Biochemist: A lone tryptophan sits among arginines and leucines on the helical face of our target, a J domain-containing protein from Myxococcota.

The target sequence, possibly just one domain, is: MSYREARELARLRHELRQRLLSSHGDGAQAVLARFRQAAEVHSSTSPELRGEYERWKLRFELLMNAPRPN

The starting minibinder, 88 residues long, is: PSRRERILDRIADEYERRADRLLSRIVRVKVELRAAAAASGGSASSSAVVERLRRRIEDIKERYKRLADEGEEAVDRVEEEAEEEEDD

Predicted starting complex, target first:
Amino acid sequence: MSYREARELARLRHELRQRLLSSHGDGAQAVLARFRQAAEVHSSTSPELRGEYERWKLRFELLMNAPRPN
Amino acid sequence: PSRRERILDRIADEYERRADRLLSRIVRVKVELRAAAAASGGSASSSAVVERLRRRIEDIKERYKRLADEGEEAVDRVEEEAEEEEDD
């Protein structure tokens, strides 16, 4: 993985954290899609990225599926 | 990658794992809060359980902010050590 690609992943992680801390996941789909693509591109050299993607996806799904007041 | 880059990557990995625990916890607490608020009906704002869960969310947010600050300080220390090694 190039240095530039590693910095892009760090940026994507930052955006996912901010959306998770302060929102109900609005707009996370585009960031999740970019993270998934990076995990697929680097699957042989960084196989742990797929597991990380699945954890992010689950977090946003749990929030989206939680009961909403009224 | 250079030795400095490997050290910085280890620091980032450690702090990311700690951040992951806080993120997973805040998601669970937010889910519990929504369930408690739904169960309480129209009196959710006065429920002791709901108030406790809101407090836990704020506490987790503050812990997350402290963790981010600690990670930045750890990076600064590594960069200071690299500058000392430039005497070679």
């Amino acid at each position: 993985m190039s240095y530039r690609e590693a910095r892009e992943l760090a940026r994507l992680r930052h955006e996912l954290r901010q959306r998770l801390l302060s929102s109900h996941g609005d707009g996370a789909q585009a960031v999740l899609a970019r993270f998934r693509q990076a995990a697929e591109v680097h699957s042989s050299t960084s196989p742990e990225l797929r597991g990380e993607y699945e954890r992010w996806k689950l977090r946003f799904e749990l929030l989206m599926n939680a009961p909403r007041p009224n | 990658p250079s030795r400095r880059e490997r050290i910085l990557d280890r620091i980032a990995d450690e702090y990311e794992r700690r951040a992951d625990r806080l993120l997973s916890r805040i998601v669970r607490v937010k889910v519990e809060l929504r369930a408690a608020a739904a169960a309480s009906g129209g009196s959710a704002s006065s429920s002791a359980v709901v108030e406790r869960l809101r407090r836990r969310i704020e506490d987790i947010k503050e812990r997350y902010k402290r963790l981010a600050d600690e990670g930045e300080e750890a990076v600064d220390r590594v960069e200071e050590e690299a500058e000392e090694e430039e005497d070679d």

What kind of evidence do we have?

Structural biologist: The structures are predicted, and every binding outcome is inferred from them rather than measured.

Biochemist: The first trial is E16->D, in the binder's first helix. What happens?

Structural biologist: Predicted binding is about the same, so E16 stays. The glutamate lies near the target's similarly charged E52, while the shorter aspartate has no lasting contact.

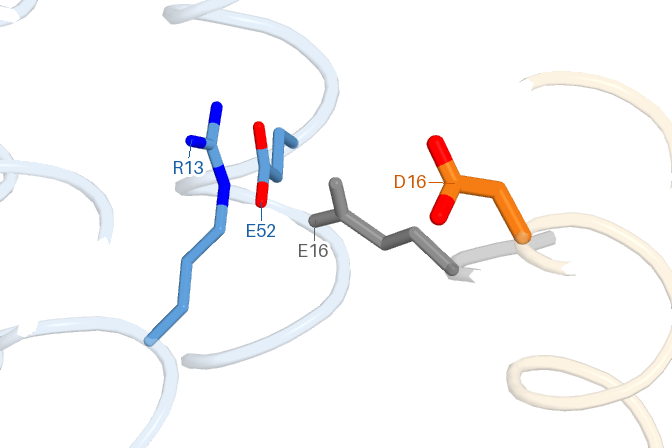
E16->D near target R13 and E52, with the old side chain gray, the new one orange and target residues blue. These views use one predicted model apiece and draw its polar contacts as dashes; a bond that most other predictions lack is treated as absent in the text.

Biochemist: And L23->I with S24->Y, further along that helix?

Structural biologist: The pair is predicted to bind more weakly and is dropped. Isoleucine keeps leucine's contacts with target R17, L20 and L21 but misses the tryptophan, W56. Tyrosine loses serine's hydrogen bond to target R59. Either mutation could be responsible.

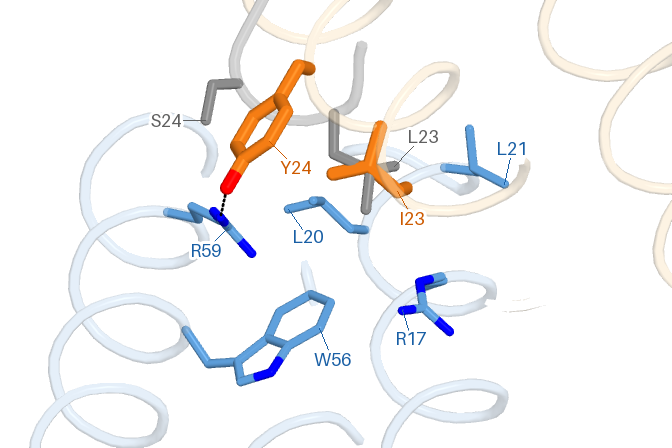
L23->I and S24->Y with target R17, L20, L21, W56 and R59.

Biochemist: What does D20->H do?

Structural biologist: Weaker binding is predicted. The binder's aspartate forms salt bridges with target R55 and R59, which a mostly neutral histidine is unlikely to replace. The variant cannot be placed reliably, so its contacts are unknown.

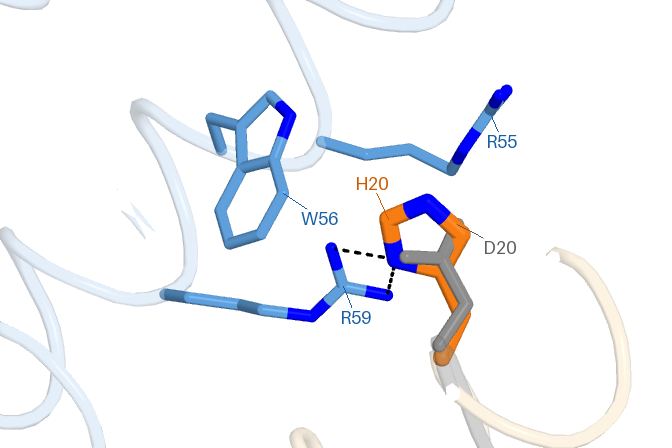
D20->H with target R55, W56 and R59.

Biochemist: And D20->N?

Structural biologist: It too is predicted to bind more weakly, so D20 stays. Asparagine is similar in size and hydrogen-bonds to target R59, but the salt bridges disappear. That suggests the negative charge itself matters.

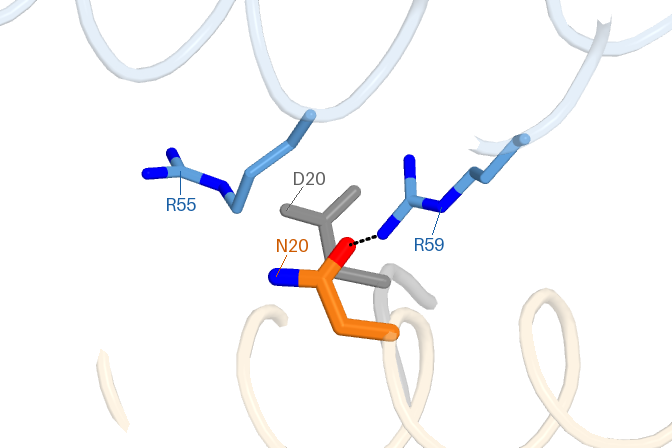
D20->N beside target R55 and R59.

Biochemist: The next trial is E16->M.

Structural biologist: Modelled binding hardly moves. Methionine removes the like charge near target E52 but finds no steady partner, and is not kept.

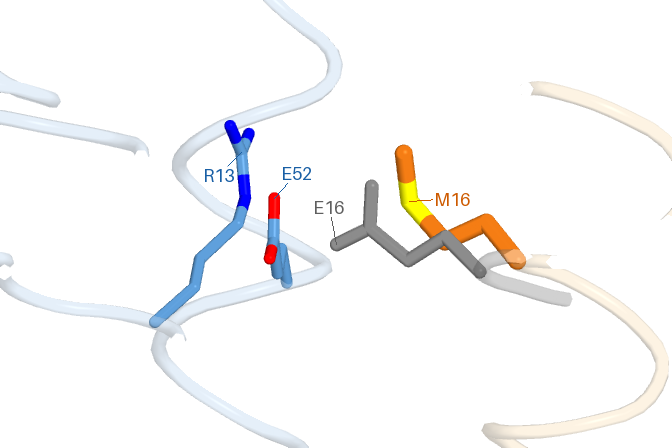
E16->M near target R13 and E52.

Biochemist: What about Y64->A, on the binder's second helix?

Structural biologist: That design is expected to bind more weakly, so Y64 stays. Tyrosine hydrogen-bonds to target R17 and rests against R17 and L21, whereas alanine reaches only L21. The salt bridge from binder D20 to target R55 also goes. Ring and hydroxyl probably both contribute.

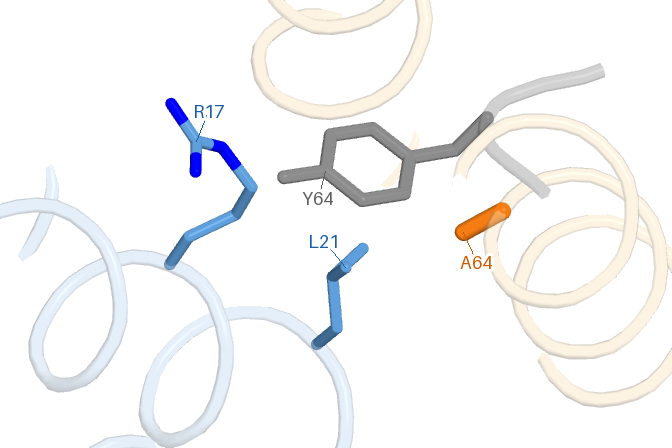
Y64->A with target R17 and L21.

Biochemist: And E16->R?

Structural biologist: The prediction is essentially unchanged. Reversing the charge might attract target E52, but arginine settles on no partner. The starting sequence remains the best design so far.

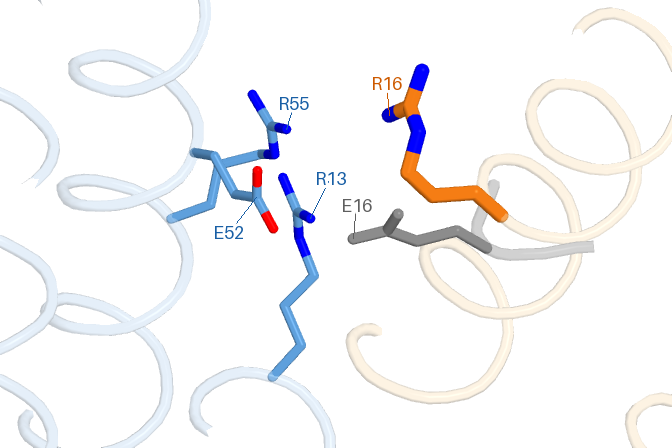
E16->R near target R13, E52 and R55.

Biochemist: Next come D9->L and L23->F together, both in the first helix.

Structural biologist: This is predicted to bind far more tightly and becomes the best design so far. Binder D9 has no stable contact, but leucine lies against target Y3, as binder E5 and L8 now do. Phenylalanine keeps the contacts with target R17, L20, L21 and W56 and adds R59, although binder V27 loses some packing. More buried nonpolar surface is a plausible reason, but neither mutation is tested alone.

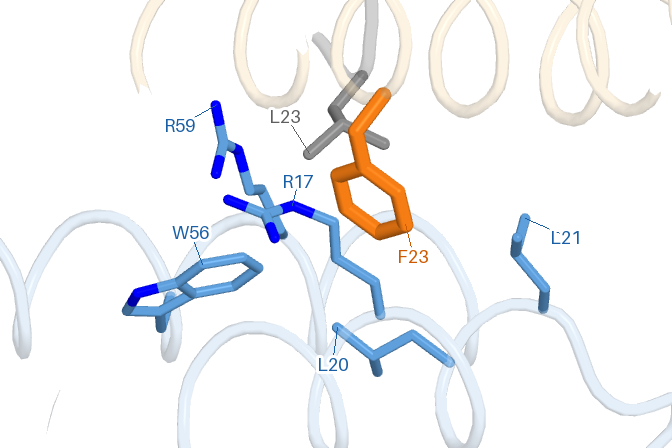
L23->F among target R17, L20, L21, W56 and R59.

Biochemist: On that design, what does A19->L do?

Structural biologist: Predicted affinity holds level, and A19 stays. Either side chain only grazes target R17, so the extra bulk apparently adds little.

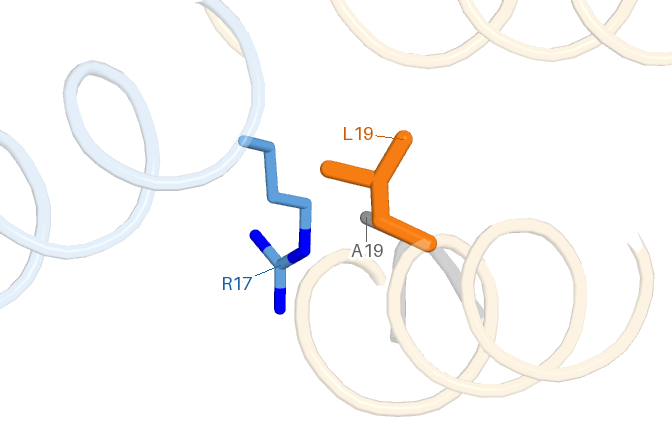
A19->L beside target R17.

Biochemist: And R34->F, late in the first helix?

Structural biologist: Again, computed binding is similar, and the mutation is left behind. Both side chains touch target A66, and a new contact between binder A37 and target P69 brings no evident benefit.

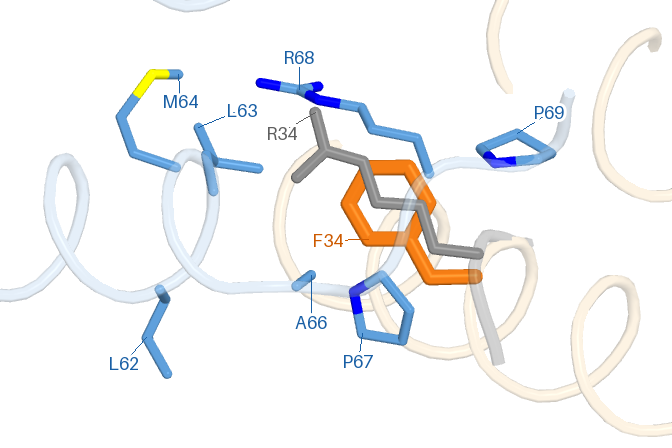
R34->F with target L62, L63, A66 and P69.

Biochemist: This trial returns to E16->D, now on the best design so far.

Structural biologist: Here it is predicted to bind more tightly, and it is carried forward. In this background, binder E16 forms salt bridges with target R13 and R17 but remains near E52. Aspartate keeps the R17 bridge without that apparent repulsion. Binder D20 also gains a bridge to target R17, and binder L9 reaches target A6 and R7. The changed surroundings may explain why the same mutation is neutral in the starting design.

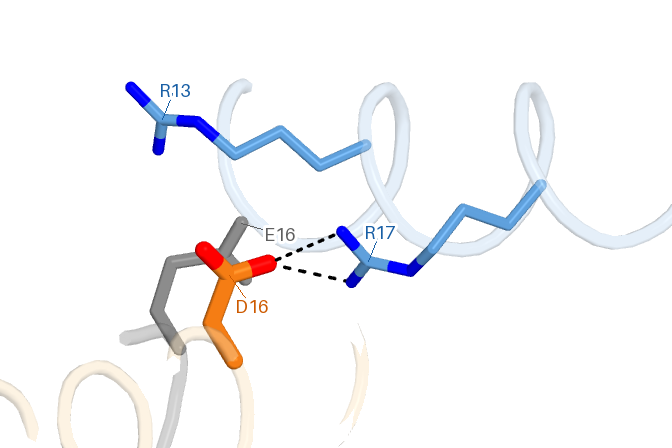
E16->D with target R13 and R17.

Biochemist: What about E5->Y with S24->D?

Structural biologist: Together they weaken predicted binding, so neither is kept. Tyrosine still touches target Y3, and aspartate turns serine's hydrogen bond with target R59 into a salt bridge. However, binder L9 loses target R7, and binder Y64 loses target L21. An added salt bridge does not guarantee an overall gain.

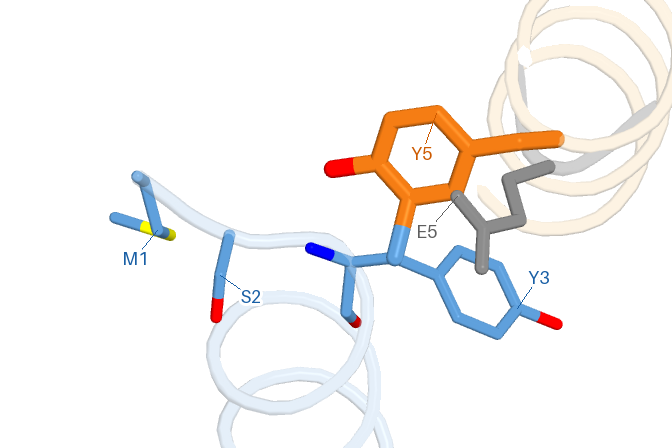
E5->Y near target M1, S2 and Y3.

Biochemist: And E5->V alone?

Structural biologist: The variant is predicted to bind more weakly, so E5 stays. Valine meets target Y3 as glutamate does, but binder L9 loses target A6. Valine's branched shape suits helices poorly, which might contribute.

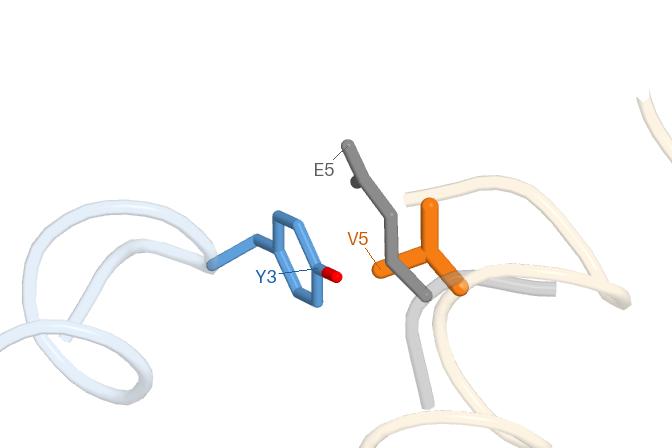
E5->V beside target Y3.

Biochemist: How does E72->H fare, in the second helix?

Structural biologist: It makes no real difference to predicted binding and is set aside. Neither side chain engages the target consistently.

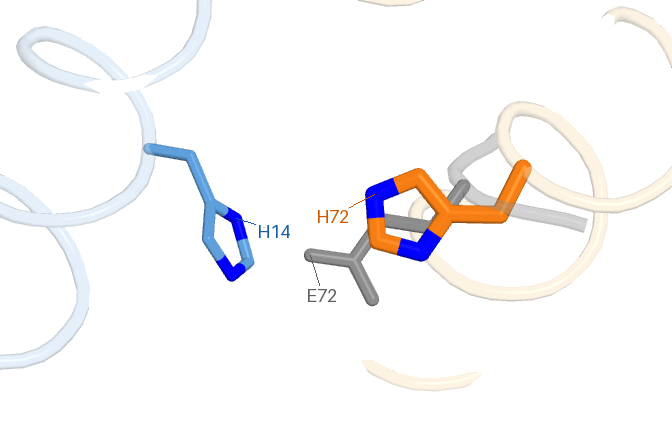
E72->H near target H14.

Biochemist: Then E5->V with E72->R?

Structural biologist: Modelled binding is weaker than for the best design so far, and both are dropped. Arginine gains a hydrogen bond to target H14, while valine keeps the contact with target Y3. Given its result alone, valine is the likelier cause.

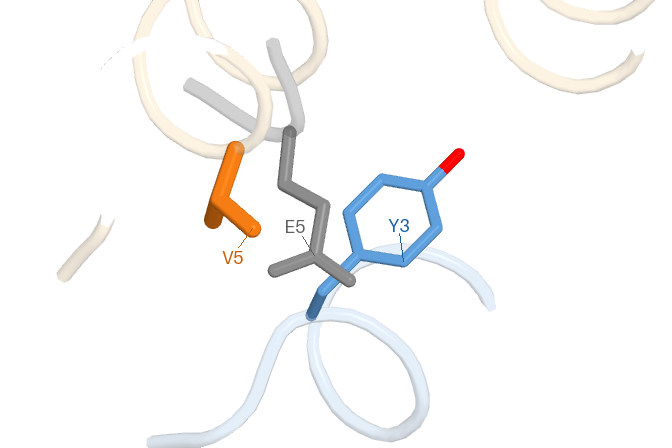
E5->V, from the paired mutations, with target Y3.

Biochemist: What happens with I26->H, in the first helix?

Structural biologist: This design is predicted to bind more tightly and takes over as the best design so far. Histidine leans on target L21 just as isoleucine does, and binder Y64 gains packing against target H14. A subtle repositioning is possible, but the contacts at the mutated position don't explain the gain.

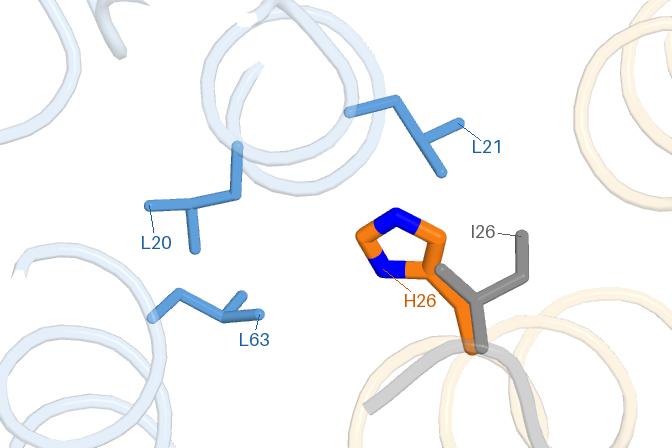
I26->H with target L20, L21 and L63.

Biochemist: And A68->H, in the second helix?

Structural biologist: Expected binding is comparable, so A68 stays. Alanine only brushes target H14, whereas histidine presses against it and forms a hydrogen bond. The cost of stripping water from these polar groups may cancel the benefit.

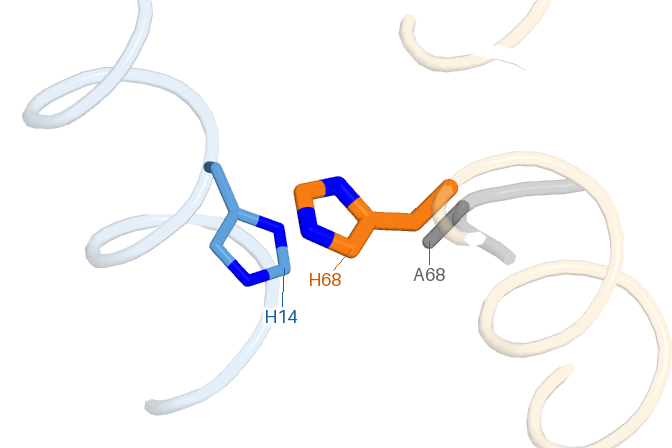
A68->H beside target H14.

Biochemist: What about R34->F with A37->E?

Structural biologist: Predicted binding stays about level, and neither is adopted. Binder R34 here hydrogen-bonds to the backbone of target L62 and touches N65, while phenylalanine contacts target L63 instead. Binder position 37 has no steady partner either way.

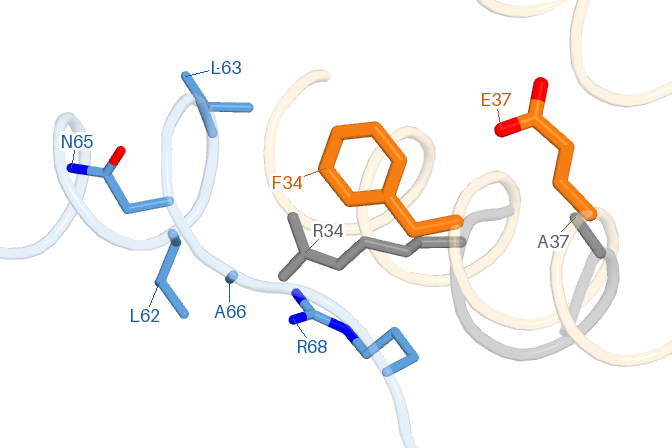
R34->F and A37->E with target L62, L63, N65, A66 and R68.

Biochemist: Which design is best overall?

Structural biologist: The one carrying D9->L, E16->D, L23->F and I26->H. It is predicted to bind far more tightly than the start, with a confidently modelled interface.

Its sequence is: PSRRERILLRIADEYDRRADRLFSRHVRVKVELRAAAAASGGSASSSAVVERLRRRIEDIKERYKRLADEGEEAVDRVEEEAEEEEDD

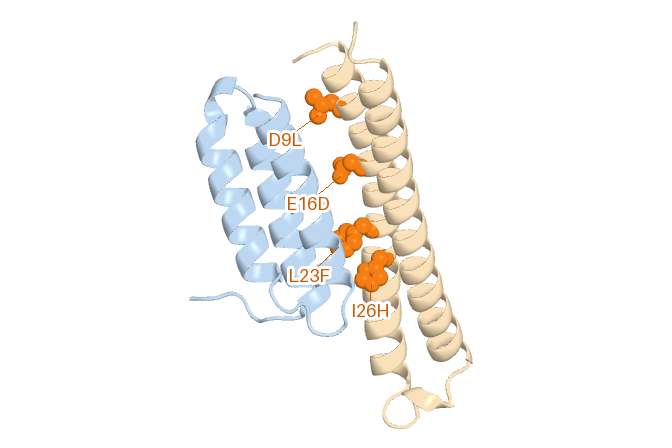
The final complex, with the target pale blue, the binder pale orange and side chains differing from the start as orange spheres.

Biochemist: So what does this target want from a binder?

Structural biologist: The predictions favor a nonpolar center with acidic residues alongside. Binder F23 fills the patch around target L20, L21 and W56, while binder L9, with E5 and L8, covers target Y3. The phenylalanine and leucine earn their credit only as a pair. Binder V27 and K30 extend the packing to target L63.

The target's arginines suit short acids and hydrogen-bonding groups: binder D16 pairs with target R17, binder D20 with target R17 and R59, and binder S24 hydrogen-bonds to R59. Histidine is favored over isoleucine at binder position 26, and tyrosine over alanine at 64, where it spans target H14, R17 and L21.

The predictions argue against neutralizing binder D20, trimming Y64 or placing valine at position 5, and against the pairs L23->I with S24->Y and E5->Y with S24->D. The mutations tried at binder positions 19, 34, 37, 68 and 72 show no predicted advantage, even when they add contacts.